The starting design is a 117-residue nanobody modelled against a lasso peptide biosynthesis PqqD family chaperone from an unclassified Kitasatospora, possibly a single domain of that protein. All structures here are computed, and every verdict of better or worse rests on prediction rather than on a measured affinity.

Target sequence: MTPRVVPHVTLVRESEAAVLLDKKSGKYFRLNRLGADVFELLSAGQSPEEITETLRKRFPAARERIPEDVLRLVEQLRAARIVVDR

Starting binder: QVQLVESGGGLVQAGGSLRLSCAASGIIVRNYFMAWYRQDPGKQRALVARITSFGYINYDDSVKGRFTISRDNAKNTVHLQMNSLKPEDTAVYYCNAKEINSDDQYWGQGTQVTVSS

A model of the two together, with the target as the first chain:
Amino acid sequence: MTPRVVPHVTLVRESEAAVLLDKKSGKYFRLNRLGADVFELLSAGQSPEEITETLRKRFPAARERIPEDVLRLVEQLRAARIVVDR
Amino acid sequence: QVQLVESGGGLVQAGGSLRLSCAASGIIVRNYFMAWYRQDPGKQRALVARITSFGYINYDDSVKGRFTISRDNAKNTVHLQMNSLKPEDTAVYYCNAKEINSDDQYWGQGTQVTVSS
């Protein structure tokens, strides 16, 4: 089962960060830079493992931290019901 | 209205290079997933390269190391630099723009790339 963003949530860009828009409720959710990157890569169809690898290449100075940060962010998105397992 | 206009296709000898361009209007390419697809006769369009809104890039395995997708936000264009071309790269290439986490997408008219041996 791979985490997937629910279809009614989209991303609106703000400089280095993003705001998620829930199109059904009209609610907004603020993401920091890493959260915005994770959301975008989930939307592109990457698994958490693929996202981790992608981010380690992009941000090599943070490569030791990235696996835990990705897992934490996916769990936060799941808790907010933005992400579901499918 | 959204328009994607491809250019830069043509006939080239194997081992040669081409640079495809996609000029966009009606959207801002920085805010979209931009991609190049190819279509062989009688087949579905297949992803060749994609660049996300935040600049993450994916390539089909068959073109890695030979093709480079890039985006020029100031000119609102996307490019595909195609090096070391092979006859197998012969296809119609399409520019694609897709909204983040949406099925909504736009297509160009396509540009023919023909690689002779």
């Amino acid at each position: 089962m791979t985490p997937r963003v629910v279809p009614h949530v989209t991303l609106v860009r703000e400089s280095e960060a993003a705001v998620l828009l829930d199109k059904k409720s009209g609610k907004y959710f603020r993401l920091n830079r890493l959260g915005a990157d994770v959301f975008e890569l989930l939307s592109a169809g990457q698994s958490p493992e693929e996202i981790t690898e992608t981010l380690r290449k992009r941000f090599p100075a943070a490569r030791e931290r990235i696996p835990e940060d990705v897992l934490r962010l996916v769990e936060q998105l799941r808790a907010a019901r933005i992400v579901v397992d499918r | 209205q959204v328009q994607l206009v491809e250019s830069g296709g043509g006939l080239v000898q194997a081992g040669g290079s081409l640079r495809l361009s996609c000029a966009a209007s009606g959207i801002i390419v920085r805010n979209y997933f931009m991609a190049w697809y190819r279509q062989d006769p009688g087949k579905q369009r297949a992803l060749v390269a994609r660049i996300t809104s935040f600049g993450y890039i994916n390539y089909d395995d068959s073109v890695k190391g030979r093709f480079t997708i890039s985006r020029d936000n100031a000119k609102n264009t996307v490019h595909l630099q195609m090096n070391s071309l092979k006859p197998e790269d012969t296809a119609v290439y399409y520019c694609n723009a897709k909204e983040i986490n949406s099925d909504d997408q736009y297509w160009g008219q396509g540009t023919q790339v023909t690689v002779s041996s």

Residues are numbered sequentially along each chain, not by an antibody scheme. The binder's CDR2 lies across the target helices bearing E40 and R58 and reaches the strand bearing L11 and R13. CDR1 flanks it, touching target R13, E40 and A44, while CDR3 meets the target's N-terminal segment between V5 and L11. Each design mutates the baseline, meaning the best binder so far, which is initially this one.

The first design is S53A+F54E. Binder S53 hydrogen-bonds to target R13 and E40, and F54 lies against target L11, R13, A36 and E40. It would seem from the prediction that the pair lowers affinity. No reliable pose emerges, perhaps because a carboxylate replaces the ring beside acidic target E40, although alanine also removes a hydroxyl.

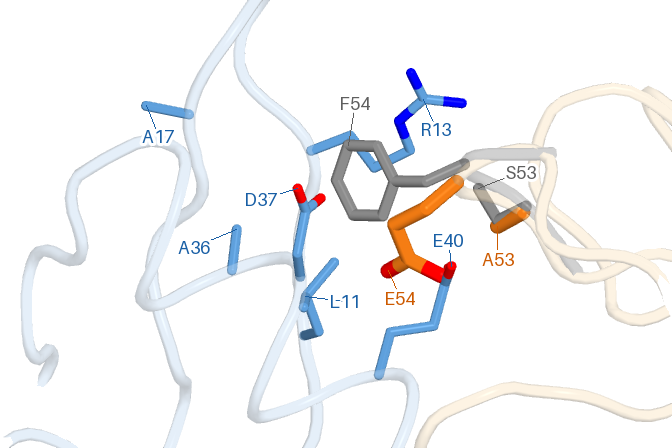
S53A+F54E laid onto the baseline pose near target L11, R13 and E40, with old side chains gray, new ones orange and target residues blue. The close-ups each come from a single predicted structure, whose polar contacts are dashed; the discussion ignores those that don't recur across predictions.

R30H+T52G changes an arginine resting against the like-charged target R13 and a threonine that hydrogen-bonds to target E40. When assessed, the binder is predicted to underperform the baseline. Its placement is uncertain. Glycine cannot supply the threonine's side-chain bond and may loosen CDR2, which could outweigh any relief of charge repulsion.

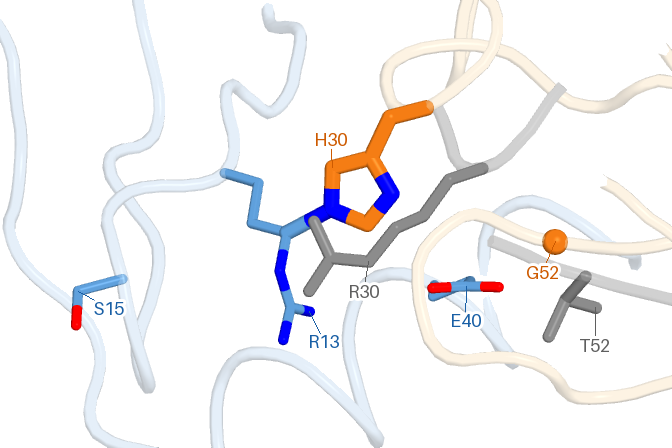
R30H+T52G with target R13, S15 and E40.

T52S+S53G trims the neighbouring binder residues that bond to target E40 and R13. The nanobody carrying it is expected to bind less well than the baseline. The model cannot settle on a pose. Serine keeps a hydroxyl, but losing a methyl group and gaining a glycine plausibly leaves the loop too flexible.

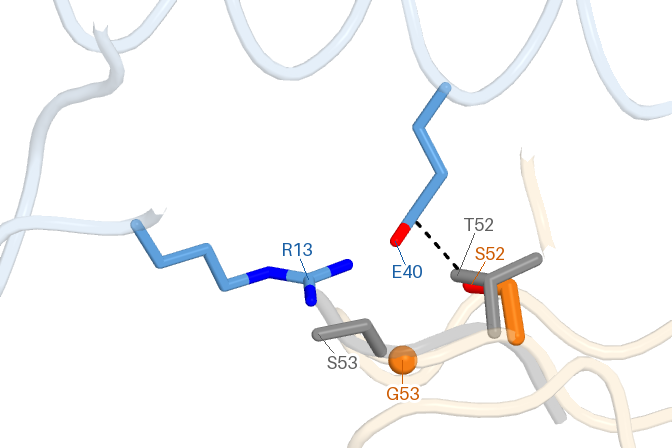
T52S+S53G with target R13 and E40.

In CDR3, I100 touches target L11, and N101 touches target V5 while hydrogen-bonding to the backbone of V6 and V9. For I100Y+N101W, the prediction is a worse binder. No dependable complex results. Two large rings may fit poorly here, and tryptophan cannot reproduce the bonding of the asparagine amide.

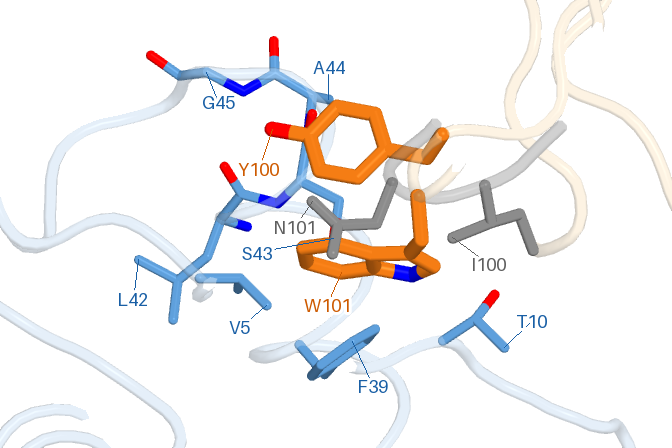
I100Y+N101W laid onto the baseline pose near target V5, T10, F39 and S43.

S53Y+Y56S moves an aromatic ring along CDR2. Binder S53 bonds to target R13 and E40, while Y56 bonds to target D37 and lies against L41, T54, L55 and R58. The exchange appears to reduce predicted affinity, and the docking is unresolved. Serine probably leaves the broad patch under Y56 uncovered, and tyrosine may crowd position 53.

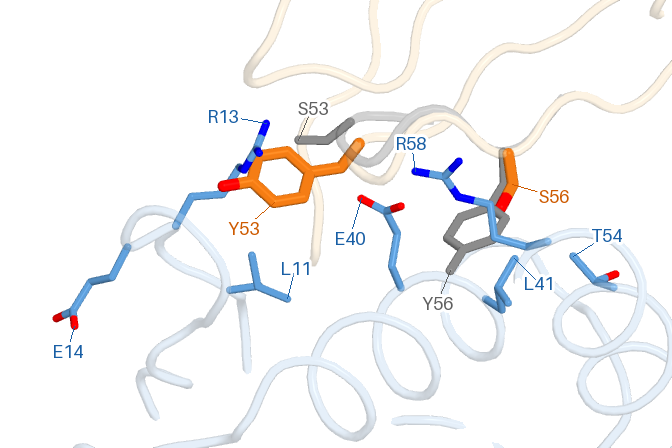
S53Y+Y56S laid onto the baseline pose near target R13, E40, L41 and R58.

R30Q+N101F removes the positive charge beside target R13 and the amide that bonds to the backbone of target V6 and V9. On assessment, modelled binding falls short of the baseline. No trustworthy pose is found. As with the earlier tryptophan at 101, loss of the amide is a likely cost, though neither mutation is tested alone.

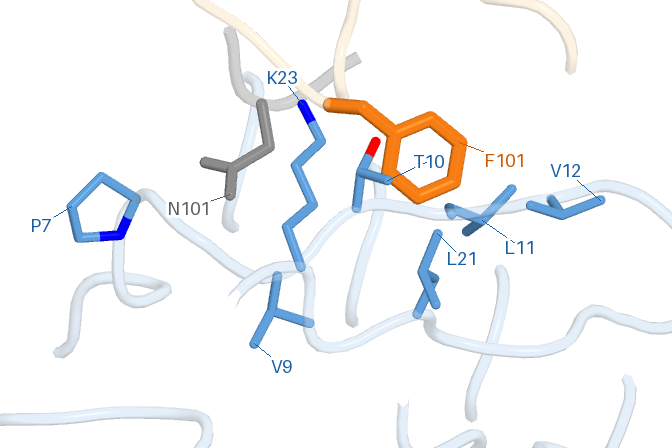
N101F laid onto the baseline pose near target P7, V9, T10 and L11.

F54L+N58H replaces the ring lying against target L11, R13, A36 and E40, together with an asparagine that only grazes target Q46. This binder is predicted to trail the baseline and has no well-defined pose. Since binder N58 makes so little contact, the likelier cause is that leucine lacks the broad, flat face of phenylalanine.

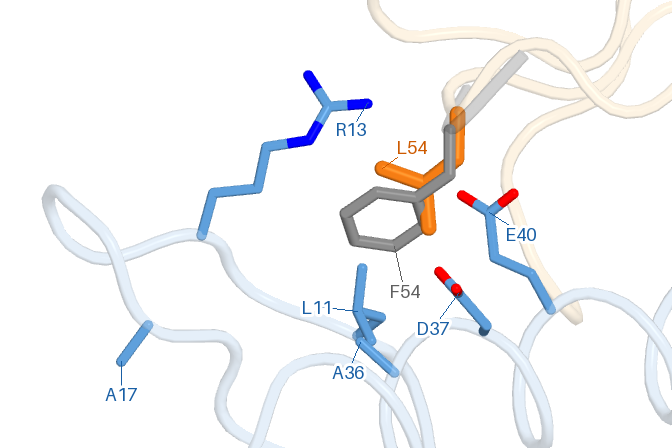
F54L with target L11, R13, A36 and E40.

Binder F33 rests on target E40 and A44, and S53 bonds to target R13 and E40. For F33W+S53T, the computed result is a better binder, which becomes the baseline. W33 adds a hydrogen bond to target E40 and contact with S43. T53 keeps the backbone bonds, but its side chain bonds to target E40 instead of R13. Elsewhere, binder F54 reaches target R33 and I100 reaches T10 and F39, while N101 loses its bond to V6. The indole NH and threonine hydroxyl both suit a carboxylate, so either mutation may contribute.

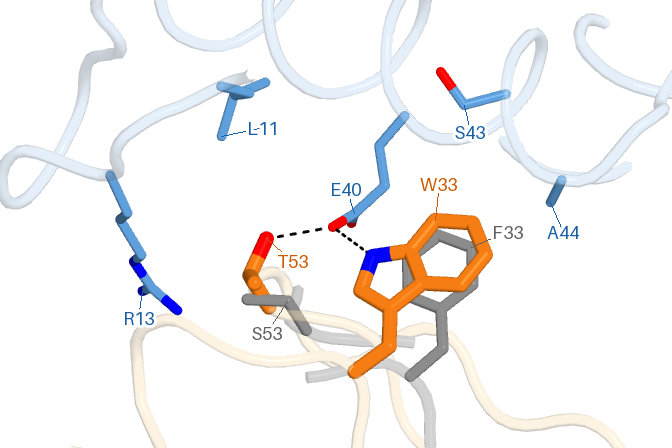
F33W+S53T with target R13, E40, S43 and A44.

W33H+Y56V shrinks two aromatics: W33 covers target E40, S43 and A44, and Y56 now bonds to both target D37 and R58. Predicted affinity appears much lower, and the binder cannot be placed with confidence. Histidine can donate a hydrogen bond but covers less surface than tryptophan, and valine has neither the reach nor the hydroxyl of tyrosine.

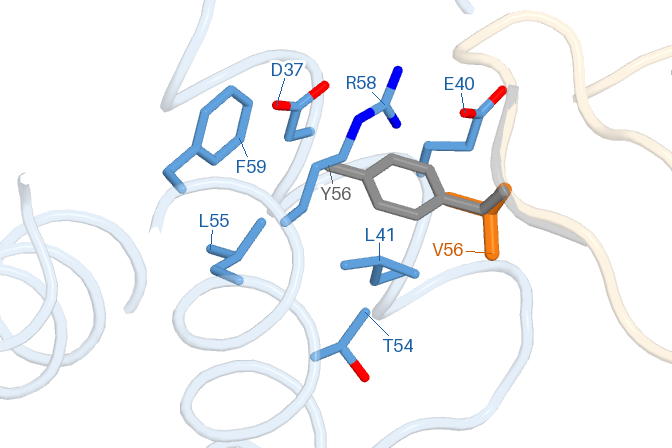
Y56V laid onto the baseline pose near target D37, L41, T54 and R58.

W33Y+F54T alters the indole bonded to target E40 and the ring that now contacts target L11, R13, A18, R33, A36 and E40. Once assessed, the binder is expected to underperform the baseline by a wide margin. Its pose is undetermined. Threonine is probably too small for the site at 54, and tyrosine places its hydrogen-bond donor differently from tryptophan.

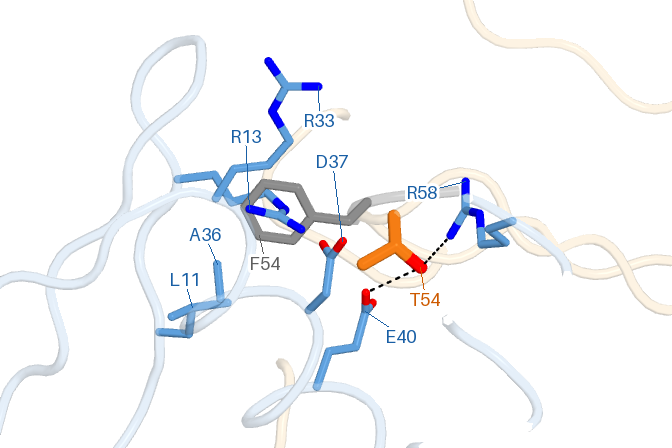
F54T with target L11, R13, R33, A36 and E40.

W33F+F54L restores the original residue over target E40 and A44 and replaces the ring between target R13 and A36. The resulting binder is predicted to be far weaker than the baseline, with no convincing docked arrangement. Giving up the indole's bond to target E40 along with the aromatic surface at 54 may leave too little to anchor it.

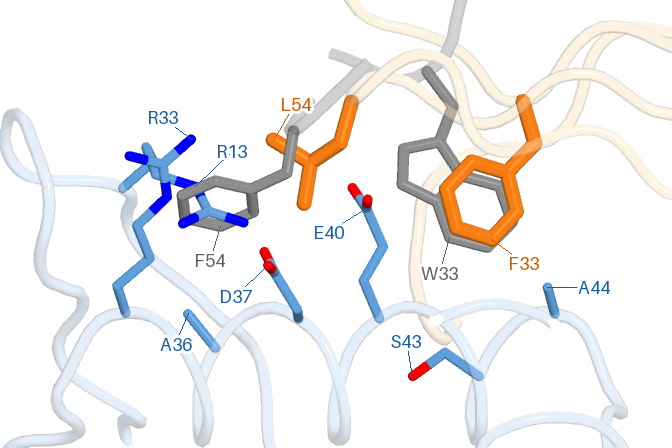
W33F+F54L with target R13, A36, E40, S43 and A44.

F54L+Y56D removes both CDR2 rings, which between them cover the target from L11 and R13 across to L41 and R58. The computed outcome is a worse binder. L54 touches target E40, L41 and R58, and D56 makes a salt bridge with target R58 but loses the tyrosine's other contacts. Binder T52 lets go of target E40, although CDR3 gains bonds to the backbone of target V6 and L11. These gains apparently do not repay the lost packing.

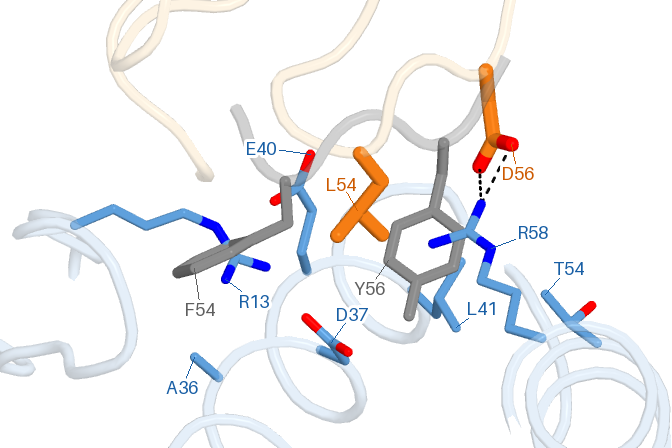
F54L+Y56D with target R13, D37, E40, L41 and R58.

R30Y+Y56R replaces the arginine beside target R13 and the tyrosine bridging target D37 and R58. It would seem that modelled affinity drops sharply, and no pose is well supported. Arginine at 56 could pair with target D37, but it would also bring positive charge close to target R58 and remove the ring from L41.

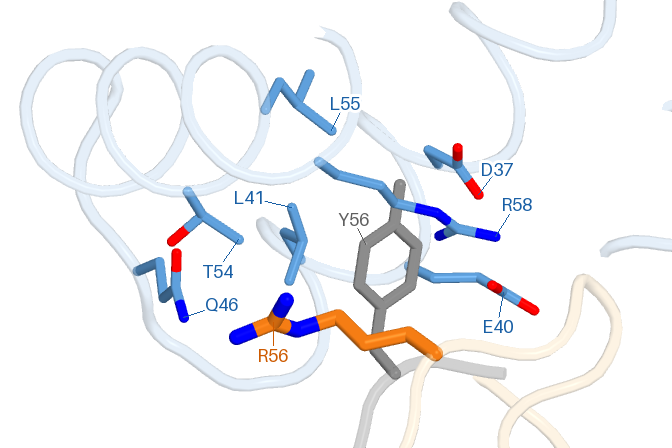
Y56R with target D37, L41, T54 and R58.

R30S+I100V shortens the arginine next to target R13 and an isoleucine that now touches target T10, L11, F39, E40 and S43. When assessed, this binder is predicted to outperform the baseline, and both mutations are carried forward. S30 only brushes target R13, and V100 retains contact with target L11 and a backbone bond to T10. Binder D104 gains a salt bridge with target K23, F54 reaches E16, and N101 trades a bond to S43 for one to the V6 backbone. Less repulsion and a better-seated CDR3 may both help. The earlier substitutions of R30 also removed its charge, but each came with a potentially costly second mutation.

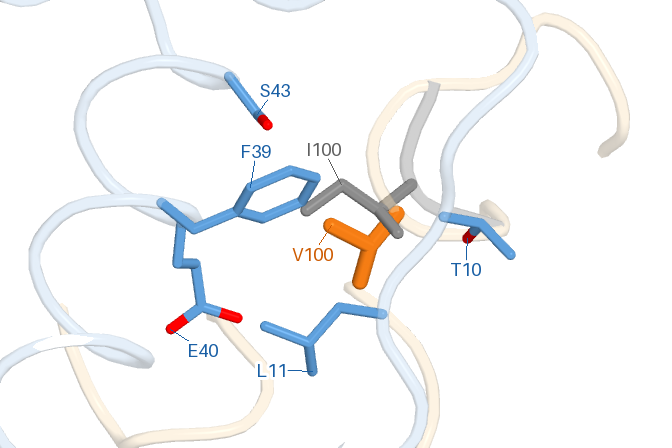
I100V with target T10, L11, F39 and S43.

F54Y+N101H adds a hydroxyl to the ring beside target L11, R13 and A36, and replaces the amide bonded to the backbone of target V6 and V9. The binder carrying both is expected to fall far below the baseline. Y54 keeps target R13, A36 and E40 but loses L11, E16, A18 and R33. H101 bonds to target S43 in place of the backbone, while binder V100 loses target L11 and D104 loses its salt bridge. Both loops seem less well seated, so either mutation could be responsible.

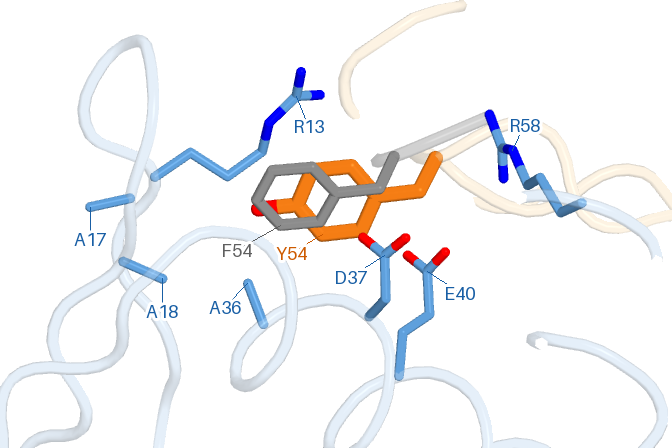
F54Y with target R13, A18, A36 and E40.

Binder F54 fills the site between target L11, R13 and A36, and E99 touches target T10 and forms a salt bridge with K23. For F54Q+E99L, the prediction is a much worse binder. Q54 hydrogen-bonds to target R13 and D37 but no longer reaches L11 or A18. L99 has no charge to pair with target K23, which instead bonds to binder S102. The new polar contacts seem a poor exchange for a ring and an ion pair.

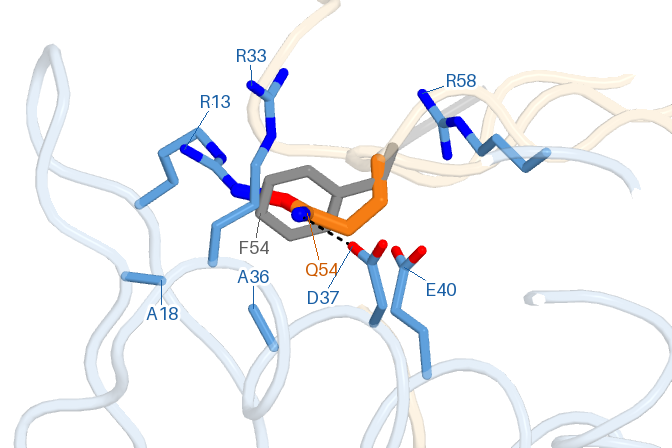
F54Q with target R13, A36, D37 and E40.

T53S+F54L removes a methyl group from the residue bonded to target R13 and E40, and the adjacent ring that reaches target L11. The pair appears to leave predicted affinity far lower. S53 keeps the threonine's hydrogen bonds, whereas L54 gains target D37 but loses L11, E16, A18 and R33. Reduced packing at 54 is the more evident explanation, although serine may also stiffen the loop less.

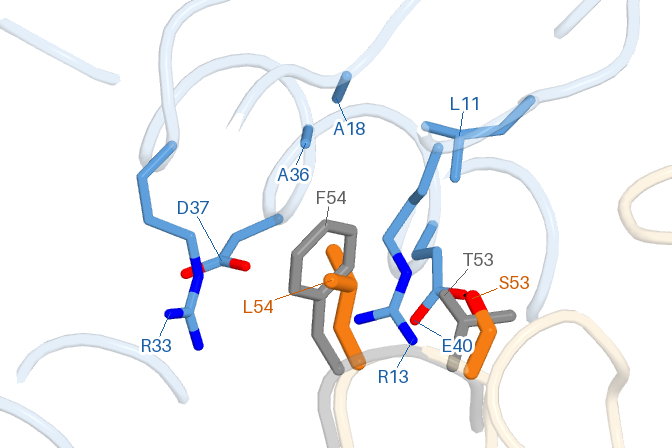
T53S+F54L with target L11, R13, A36 and E40.

T53I+N58S replaces a threonine whose hydroxyl bonds to target E40 and an asparagine with no persistent target contact. On assessment, the binder is predicted to surpass the baseline, which it replaces. I53 gives up the hydroxyl but keeps its backbone bonds to target R13 and E40 and now lies against R13. Binder S58 stays clear of the target, V100 gains target F39, and F54 loses A18. A branched side chain against the arginine's aliphatic stem may be worth more than the lost bond, though an indirect effect of N58S is possible.

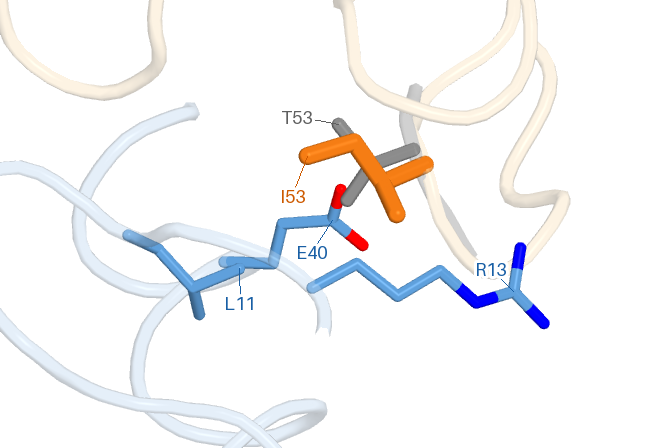
T53I with target L11, R13 and E40.

Y56E+S102K changes the tyrosine spanning target D37, L41, T54, L55 and R58, and a serine that lightly contacts target T10 and K23. This binder is expected to be much weaker than the baseline, and its position on the target is unclear. Glutamate removes the ring and puts negative charge near target D37, while lysine may be repelled by target K23.

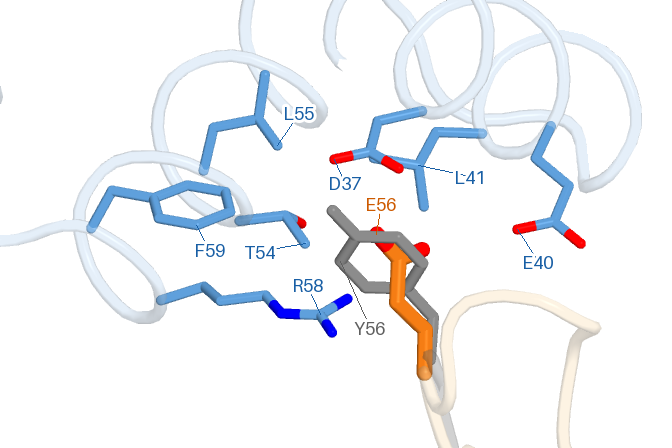
Y56E laid onto the baseline pose near target D37, L41, L55 and R58.

The best design overall is the one produced by T53I+N58S, which differs from the start by R30S+F33W+S53I+N58S+I100V. Its interface is modelled with confidence, and its predicted binding is far better than that of the starting nanobody.

Final binder: QVQLVESGGGLVQAGGSLRLSCAASGIIVSNYWMAWYRQDPGKQRALVARITIFGYISYDDSVKGRFTISRDNAKNTVHLQMNSLKPEDTAVYYCNAKEVNSDDQYWGQGTQVTVSS

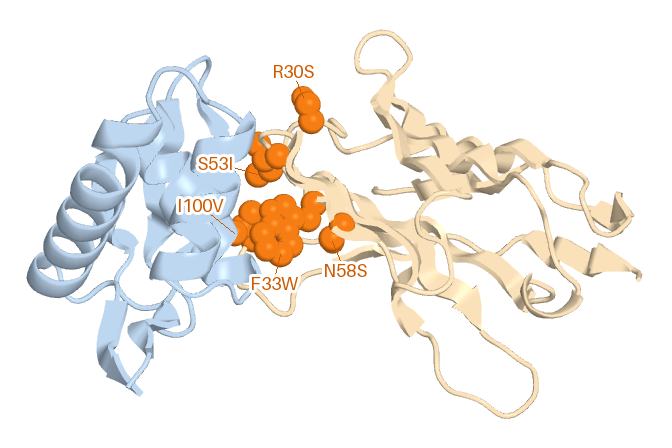
The whole final complex, with the target pale blue, the binder pale orange and the side chains that differ from the start as orange spheres.

For this target, the predictions favor a binder that surrounds target E40 with hydrogen bonds and aromatic surface. Binder W33 and T52 bond to it through their side chains, and positions 53 and 54 through their backbones. Phenylalanine is preferred at 54, between target R13 and A36, and tyrosine at 56, where it covers target L41 and L55 and bonds to D37 and R58. A β-branched residue suits 53 and need not be polar. In CDR3, the favored arrangement has a compact valine at 100 against target L11 and F39, an asparagine at 101 bonding to the target backbone, and acidic E99 and D104 paired with target K23. A small neutral residue at 30 is compatible with the nearby target R13, although framework R71 still sits close to that charge.

The predictions disfavor glycine at 52 or 53, aromatic rings at 100 or 101, and every tested replacement of W33, F54 or Y56, even those that add a hydrogen bond or salt bridge. Because all mutations come in pairs, these preferences for individual positions remain inferences.